A binder for this site has to solve two chemical problems at once. Greasy side chains on a helix and its neighbouring strands need covering, while the charged and polar groups among them need partners to replace any water they lose. The target is an integrase DNA-binding domain-containing protein from Methylobacterium oxalidis, and the binder is an antibody Fv, numbered sequentially along each chain. All structures and binding effects here come from prediction, not measurement.

Target: MAQRPHPFVIDIKPAWHTPGRYTYSVGRIGKPKSYSAQTFATFSEARLAAQAELNELITAWERDSA

Starting design: VH: QVQLVQSGAEVKKPGSSVKVSCKASGGTFSELLISWVRQAPGQGLEWMGWIDVFLDATNYAQKFQGRVIITADESSNTAYMELNSLKSEDTAVYYCAKMDFLSSKSDPGDEFLVPDIWGQGTMVTVSS VL: DIVLTQTPLSLPVSLGDQASISCRSSQSLLDSNGNTDTHWYLQKPGQSPKLLIYKVSNRYSGVPDRFSGSGSGTDFTLKISRVEAEDLGVYFCSQITGFPRTTFGAGTKLELK

At the start, heavy-chain F54 and L55 lie against the target's helix, and heavy-chain D52 pairs with target R47. Heavy-chain W50 and light-chain F99 and P100 gather around target F43. Each step is made on the current lead and compared with it.

## Step 1: Heavy-chain 55

Changing L to M at heavy-chain position 55, in CDR-H2, is predicted to destabilize the complex severely. The leucine sits among target I10, I12, A50, Q51 and L54, where strand meets helix. Methionine yields no reliable pose, suggesting that being hydrophobic is not enough here.

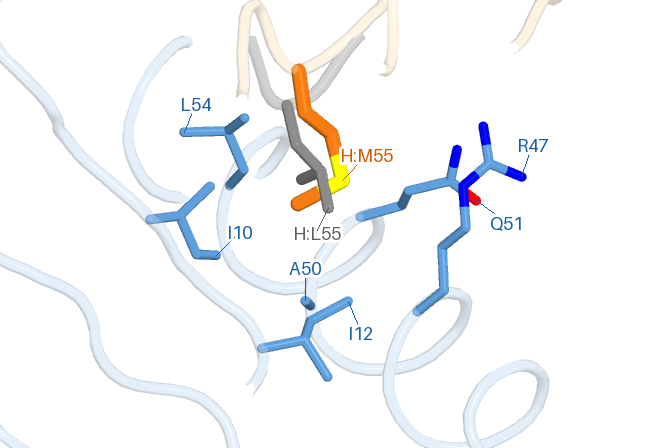
Heavy-chain L to M at position 55 near target I10, I12, A50 and L54, with the old side chain gray, the new one orange and target residues blue. Only one of the repeated predictions is pictured each time, with dashes for its possible hydrogen bonds; a bond that most other predictions lack is treated as absent in the text.

## Step 2: Heavy-chain 54 and 58, light-chain 98

The heavy chain takes F to H at position 54 and T to K at 58, and the light chain G to R at 98. Predicted affinity falls sharply. F54 covers target Q51, L54 and N55, while the other two only graze the target. Histidine may cover that patch poorly, but with three changes and an uncertain pose, the cause stays open.

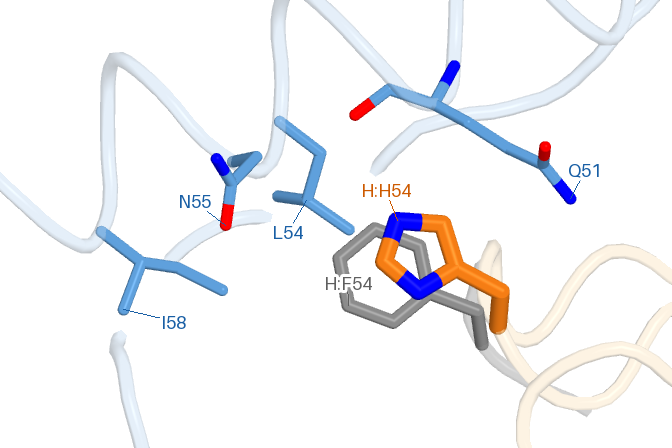
Heavy-chain F to H at position 54, overlaid on the earlier pose with target Q51, L54, N55 and I58.

## Step 3: Heavy-chain 58, light-chain 100

Pairing T to K at heavy-chain position 58 with P to Y at light-chain position 100 gives a large predicted loss. T58 skims target D11, and P100 rests on target F43. Lysine could in principle pair with D11, but no dependable pose emerges to show it.

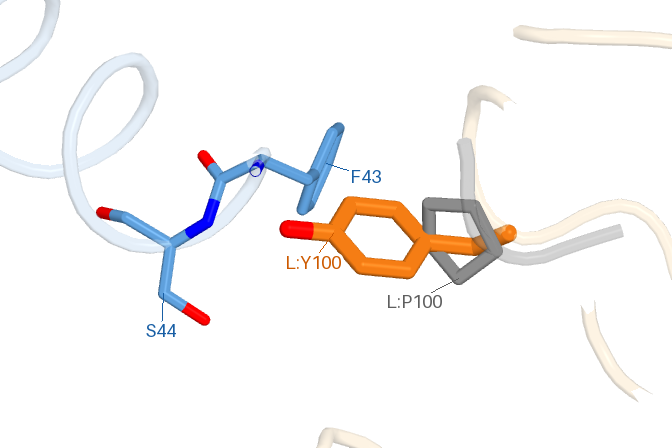
Light-chain P to Y at position 100, overlaid on the earlier pose with target F43 and S44.

## Step 4: Heavy-chain 111

E to L at heavy-chain position 111, in CDR-H3, is disfavored by the calculation. The glutamate only brushes target S44, whereas the leucine lies against target Q51 and A52 in a different binding pose. New contacts need not help when the whole arrangement shifts.

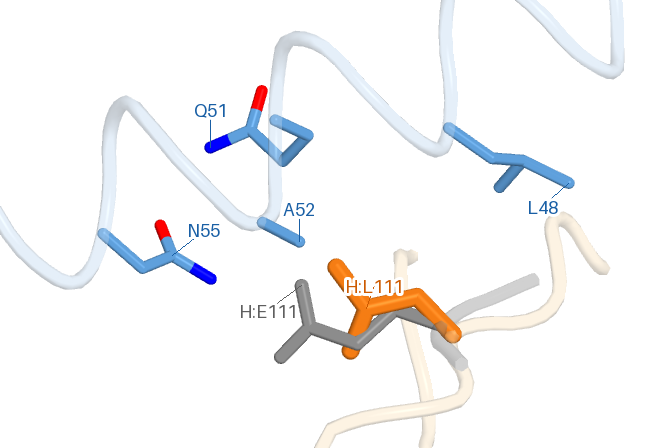
Heavy-chain E to L at position 111 near target Q51 and A52, with the old binder overlaid on the new pose.

## Step 5: Light-chain 99

With F to M at light-chain position 99, in CDR-L3, predicted affinity rises. Methionine keeps the ring's contacts with target I12, P14, Y22 and F43 and adds K13, though a backbone hydrogen bond to Y22 goes. A flexible chain may follow this surface better. Heavy-chain F54 also reaches target I58, and heavy-chain E74 meets target Q3. This becomes the current lead.

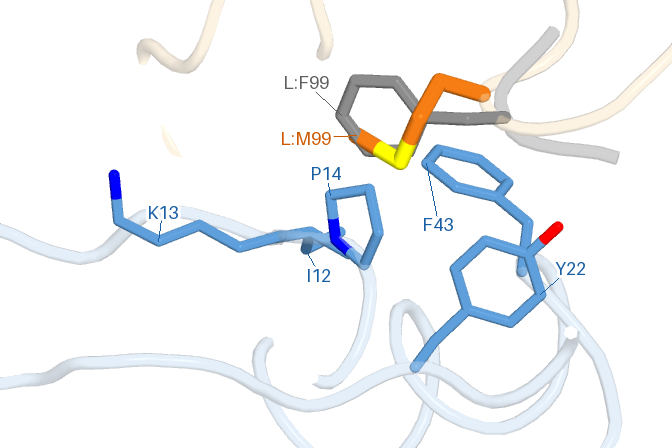
Light-chain F to M at position 99 among target I12, K13, P14, Y22 and F43.

## Step 6: Heavy-chain 31 and 52, light-chain 100

Heavy-chain E to Q at position 31 and D to A at 52, with light-chain P to V at 100, are strongly disfavored by the calculation. E31 has a backbone hydrogen bond with target R47, and P100 touches target F43. D52 makes a salt bridge to R47 and a hydrogen bond to target Q51, neither possible for alanine's side chain. That is a plausible cause, though the pose is unresolved and no change is isolated.

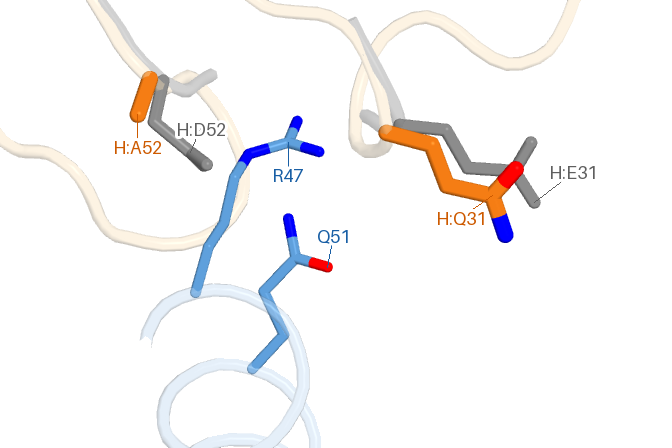
Heavy-chain E to Q at position 31 and D to A at 52, overlaid on the earlier pose with target R47 and Q51.

## Step 7: Heavy-chain 57 and 108

Two heavy-chain changes, A to L at position 57 and P to Y at 108, are predicted to stabilize the complex. Alanine hardly reaches the target's strand, while leucine settles against D11 and I12. Neither residue at 108 makes a steady contact.

Heavy-chain D100 and E111 gain salt bridges to target R47, and E111 meets target L48. Heavy-chain L33, L55 and F101 lose target F43, I12 and S44, respectively. Better strand coverage or a repositioned CDR-H3 could explain the result, and both changes join the current lead.

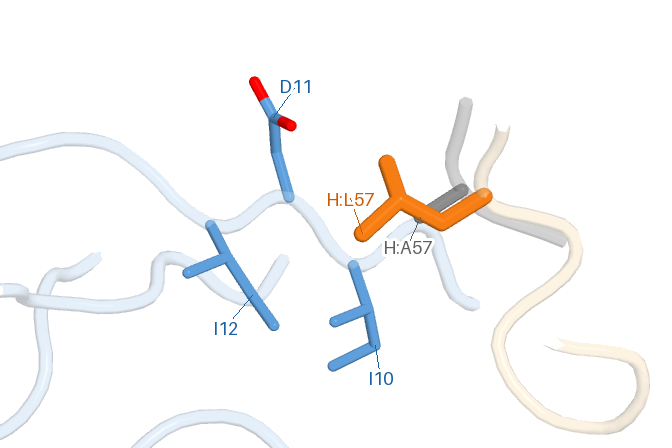
Heavy-chain A to L at position 57 beside target I10, D11 and I12.

## Step 8: Heavy-chain 55

L to F at heavy-chain position 55 brings a large predicted loss. The ring keeps leucine's partners and adds target I12 and R47. However, the hydrogen bonds from heavy-chain E31 to R47 and D52 to target Q51 vanish, as does heavy-chain F54's contact with target I58. The extra bulk probably displaces its neighbours.

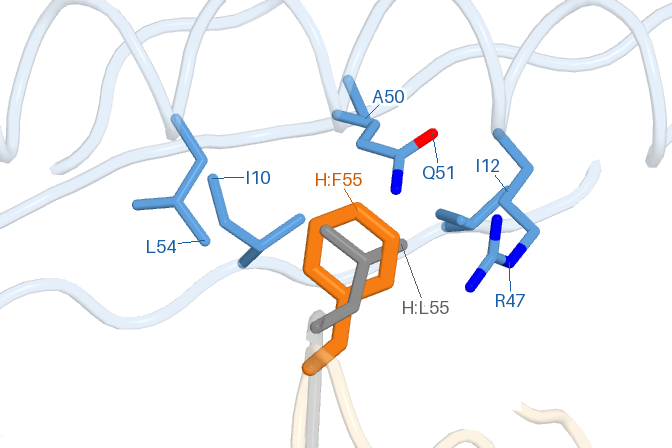
Heavy-chain L to F at position 55 among target I10, I12, R47, A50, Q51 and L54.

## Step 9: Heavy-chain 32

Predicted affinity drops steeply with L to R at heavy-chain position 32, in CDR-H1. The leucine lies just within reach of target R47, so arginine might put two positive charges together. Without a trustworthy pose, repulsion remains an inference.

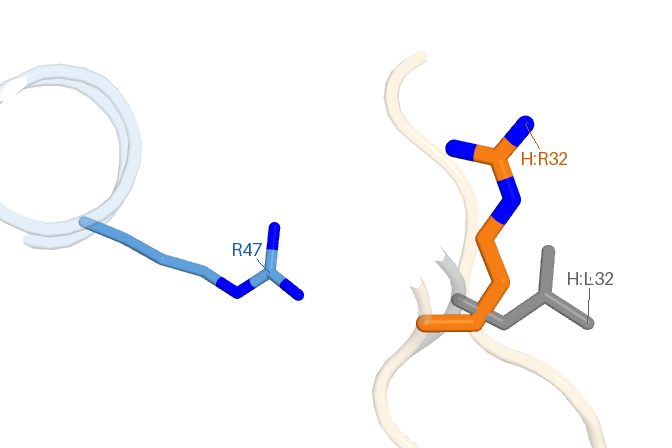
Heavy-chain L to R at position 32 near target R47.

## Step 10: Heavy-chain 55

The calculation strongly disfavors L to S at heavy-chain position 55, and finds no convincing pose. Small, polar serine would probably leave target I10, A50 and L54 poorly covered. Together with methionine and phenylalanine, it suggests that this pocket selects for leucine's size and branched shape.

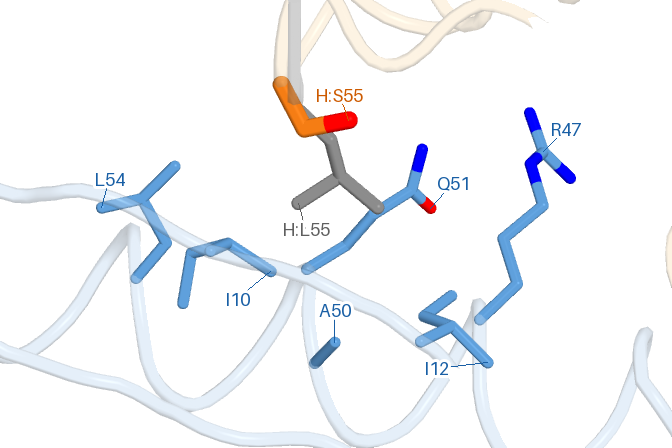
Heavy-chain L to S at position 55, overlaid on the earlier pose with target I10, A50, Q51 and L54.

## Step 11: Light-chain 33, 98 and 100

In the light chain, N to F at position 33, G to M at 98 and P to M at 100 are predicted to destabilize the complex greatly. Phenylalanine cannot replace N33's hydrogen bond to target E45, and two methionines may crowd the loop near target Y22 and F43. The pose is too uncertain to separate these effects.

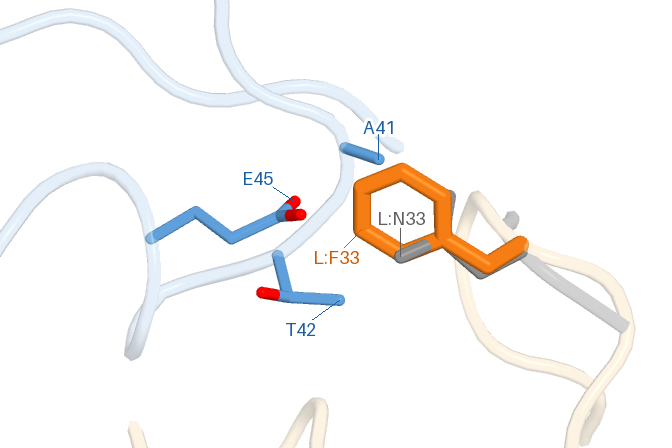
Light-chain N to F at position 33, overlaid on the earlier pose with target A41, T42 and E45.

## Step 12: Heavy-chain 57, light-chain 33 and 98

L to K at heavy-chain position 57 comes with light-chain N to Y at 33 and G to D at 98. Predicted affinity falls a long way. Lysine trades leucine's packing for a salt bridge to target D11. Tyrosine keeps the bond to target E45 and adds A41 and T42, while aspartate only skims target Y22. Heavy-chain E111 loses its bridge to target R47, and light-chain M99 loses target K13. The new contacts apparently fail to cover the costs.

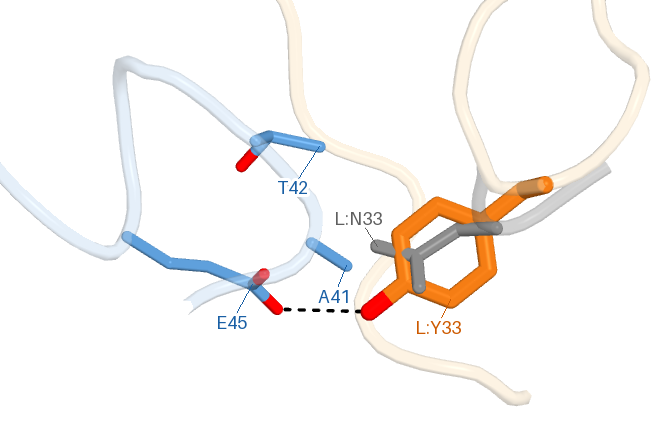
Light-chain N to Y at position 33 beside target A41, T42 and E45.

## Step 13: Heavy-chain 33, 54 and 57

Three heavy-chain changes, L to F at position 33, F to K at 54 and L to A at 57, produce a large predicted loss. They enlarge a residue touching target R47, put charge beside target L54 and I58, and shorten the side chain covering target I12. Any could matter, and the pose is unreliable.

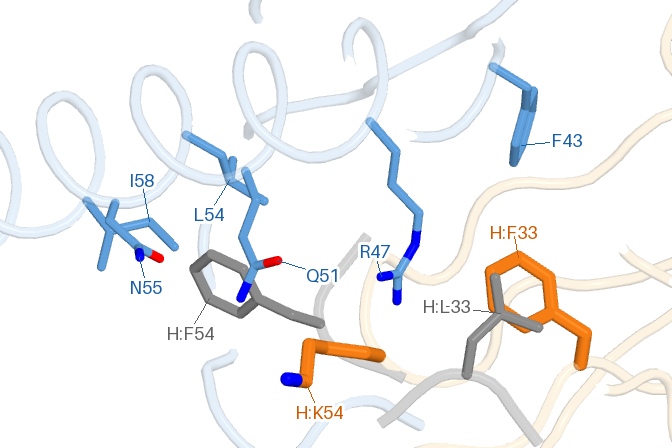
Heavy-chain F to K at position 54 and L to F at 33, with target F43, R47, L54 and I58.

## Step 14: Heavy-chain 52, light-chain 33

D to Q at heavy-chain position 52 plus N to Y at light-chain position 33 is heavily disfavored by the calculation. Neutral glutamine cannot keep the salt bridge to target R47, and tyrosine adds bulk near target E45. With no settled pose, neither can be singled out.

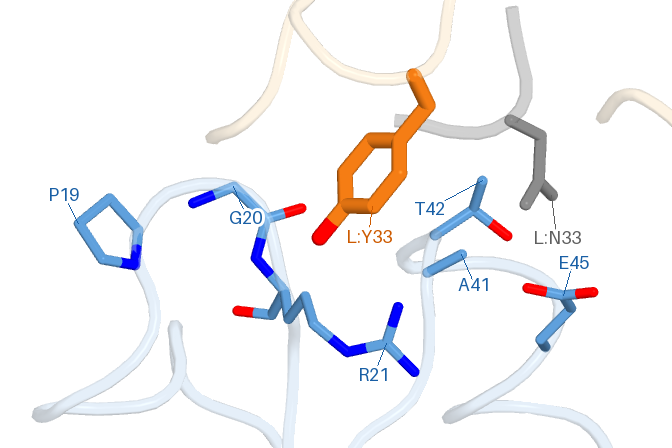
Light-chain N to Y at position 33, overlaid on the earlier pose with target A41, T42 and E45.

## Step 15: Light-chain 100

On its own, P to Y at light-chain position 100 sends predicted affinity sharply down. Proline both touches target F43 and constrains the CDR-L3 backbone. Tyrosine gives no credible pose, perhaps because it is bulkier and lifts that constraint. It could have sufficed for the loss in step 3.

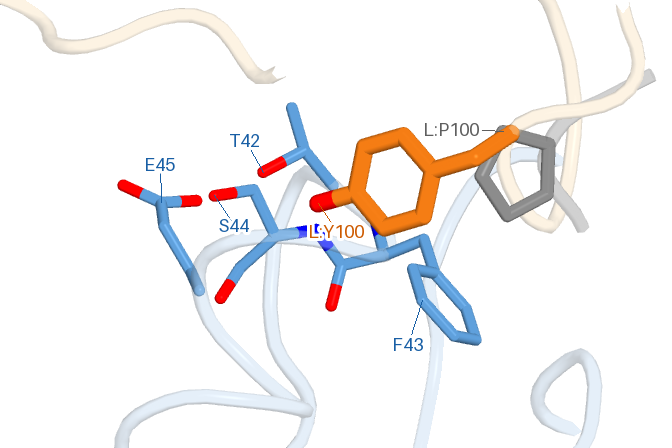
Light-chain P to Y at position 100, overlaid on the earlier pose with target T42, F43, S44 and E45.

## Step 16: Heavy-chain 52 and 100, light-chain 99

Heavy-chain D to N at position 52 and D to G at 100, with light-chain M to I at 99, are predicted to destabilize the complex severely. Two charged partners of target R47 disappear, and a stiffer, branched residue replaces the methionine beside target P14 and Y22. Either could hurt, but the pose is too doubtful to tell.

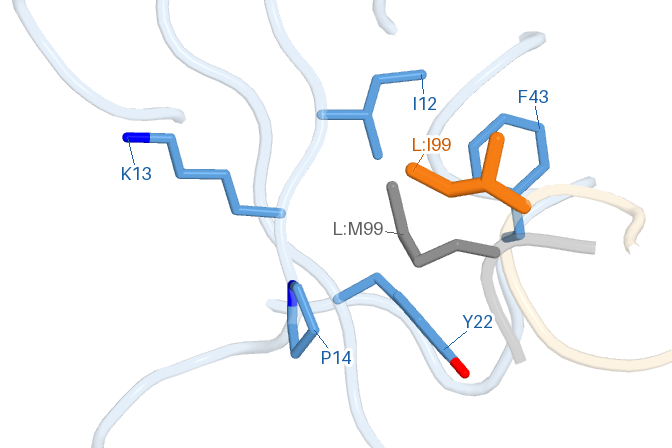
Light-chain M to I at position 99, overlaid on the earlier pose with target I12, K13, P14, Y22 and F43.

## Step 17: Heavy-chain 101, 112 and 113

In the heavy chain, F to D at position 101, F to A at 112 and L to I at 113 give a predicted gain. Neither phenylalanine has a steady target contact, nor does the new alanine. The aspartate hydrogen-bonds to target S44, and isoleucine keeps leucine's contacts with F43 and S44.

Heavy-chain Y108 now hydrogen-bonds to target R21 and touches A41, and heavy-chain E111 meets target T42. Target R47 loses its bridges to heavy-chain D100 and E111 and its contact with heavy-chain L33. CDR-H3 seems to settle better at the start of the helix, though no single change can claim credit. All three enter the current lead.

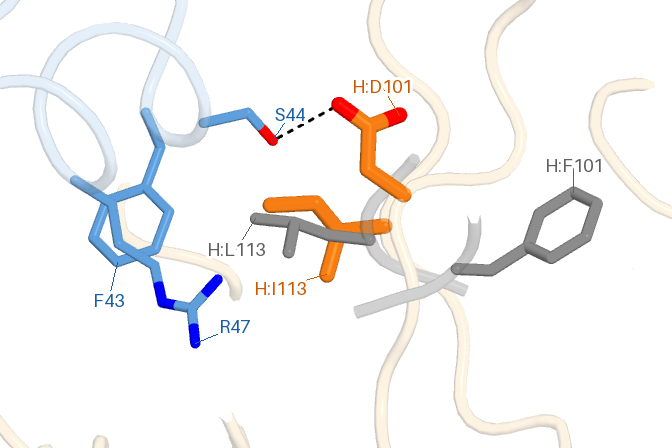
Heavy-chain L to I at position 113 and F to D at 101, beside target F43, S44 and R47.

## Step 18: Heavy-chain 111

In this new setting, E to L at heavy-chain position 111 lowers predicted affinity. The glutamate hydrogen-bonds to target S44 and the backbone of F43 and S44, a good role for an acid at a helix's start, where backbone NH groups lack partners. Leucine merely grazes S44 and L48. Heavy-chain Y108 also loses target R21 and A41, and a new salt bridge from heavy-chain D101 to target R47 evidently does not compensate.

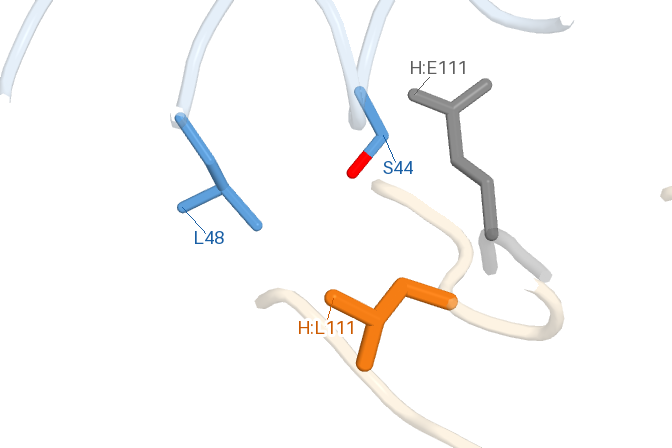
Heavy-chain E to L at position 111 near target S44 and L48, with the old binder overlaid on the new pose.

## The resulting design

The best design overall comes from step 17 and carries the changes of steps 5, 7 and 17. Its predicted binding is far better than the starting design's, with a confidently modelled interface.

Final design: VH: QVQLVQSGAEVKKPGSSVKVSCKASGGTFSELLISWVRQAPGQGLEWMGWIDVFLDLTNYAQKFQGRVIITADESSNTAYMELNSLKSEDTAVYYCAKMDDLSSKSDYGDEAIVPDIWGQGTMVTVSS VL: DIVLTQTPLSLPVSLGDQASISCRSSQSLLDSNGNTDTHWYLQKPGQSPKLLIYKVSNRYSGVPDRFSGSGSGTDFTLKISRVEAEDLGVYFCSQITGMPRTTFGAGTKLELK

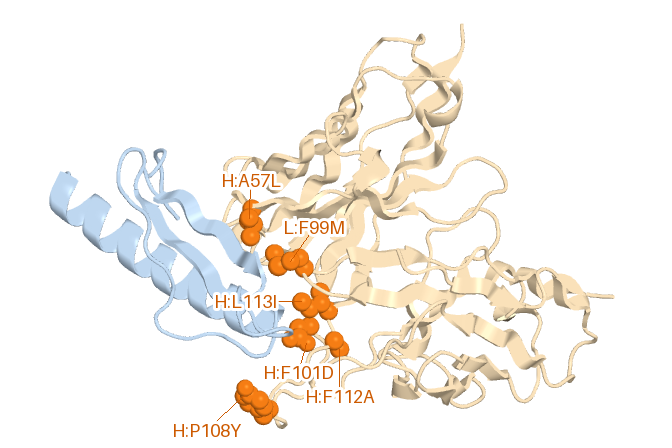
The whole final complex, with the target pale blue, the binder pale orange and side chains that differ from the start as orange spheres.

## What this target wants

The predictions favor hydrophobic side chains of the proper shape: leucine at heavy-chain 55 between target I10 and L54, methionine at light-chain 99 beside target P14 and Y22, and proline at light-chain 100 on target F43. Heavy-chain W50, F54, L57 and I113 complete the cover, though none is tested alone.

For the polar groups, they favor glutamate at heavy-chain 111, at the start of the helix. Heavy-chain D52 on target R47 and Q51, D101 on S44 and Y108 on R21 also belong to the favored design, with evidence only from combined changes.

The calculations argue against methionine, phenylalanine or serine at heavy-chain 55, arginine at heavy-chain 32, leucine at heavy-chain 111 and tyrosine at light-chain 100. They also warn against adding a contact at the expense of the surrounding hydrogen bonds.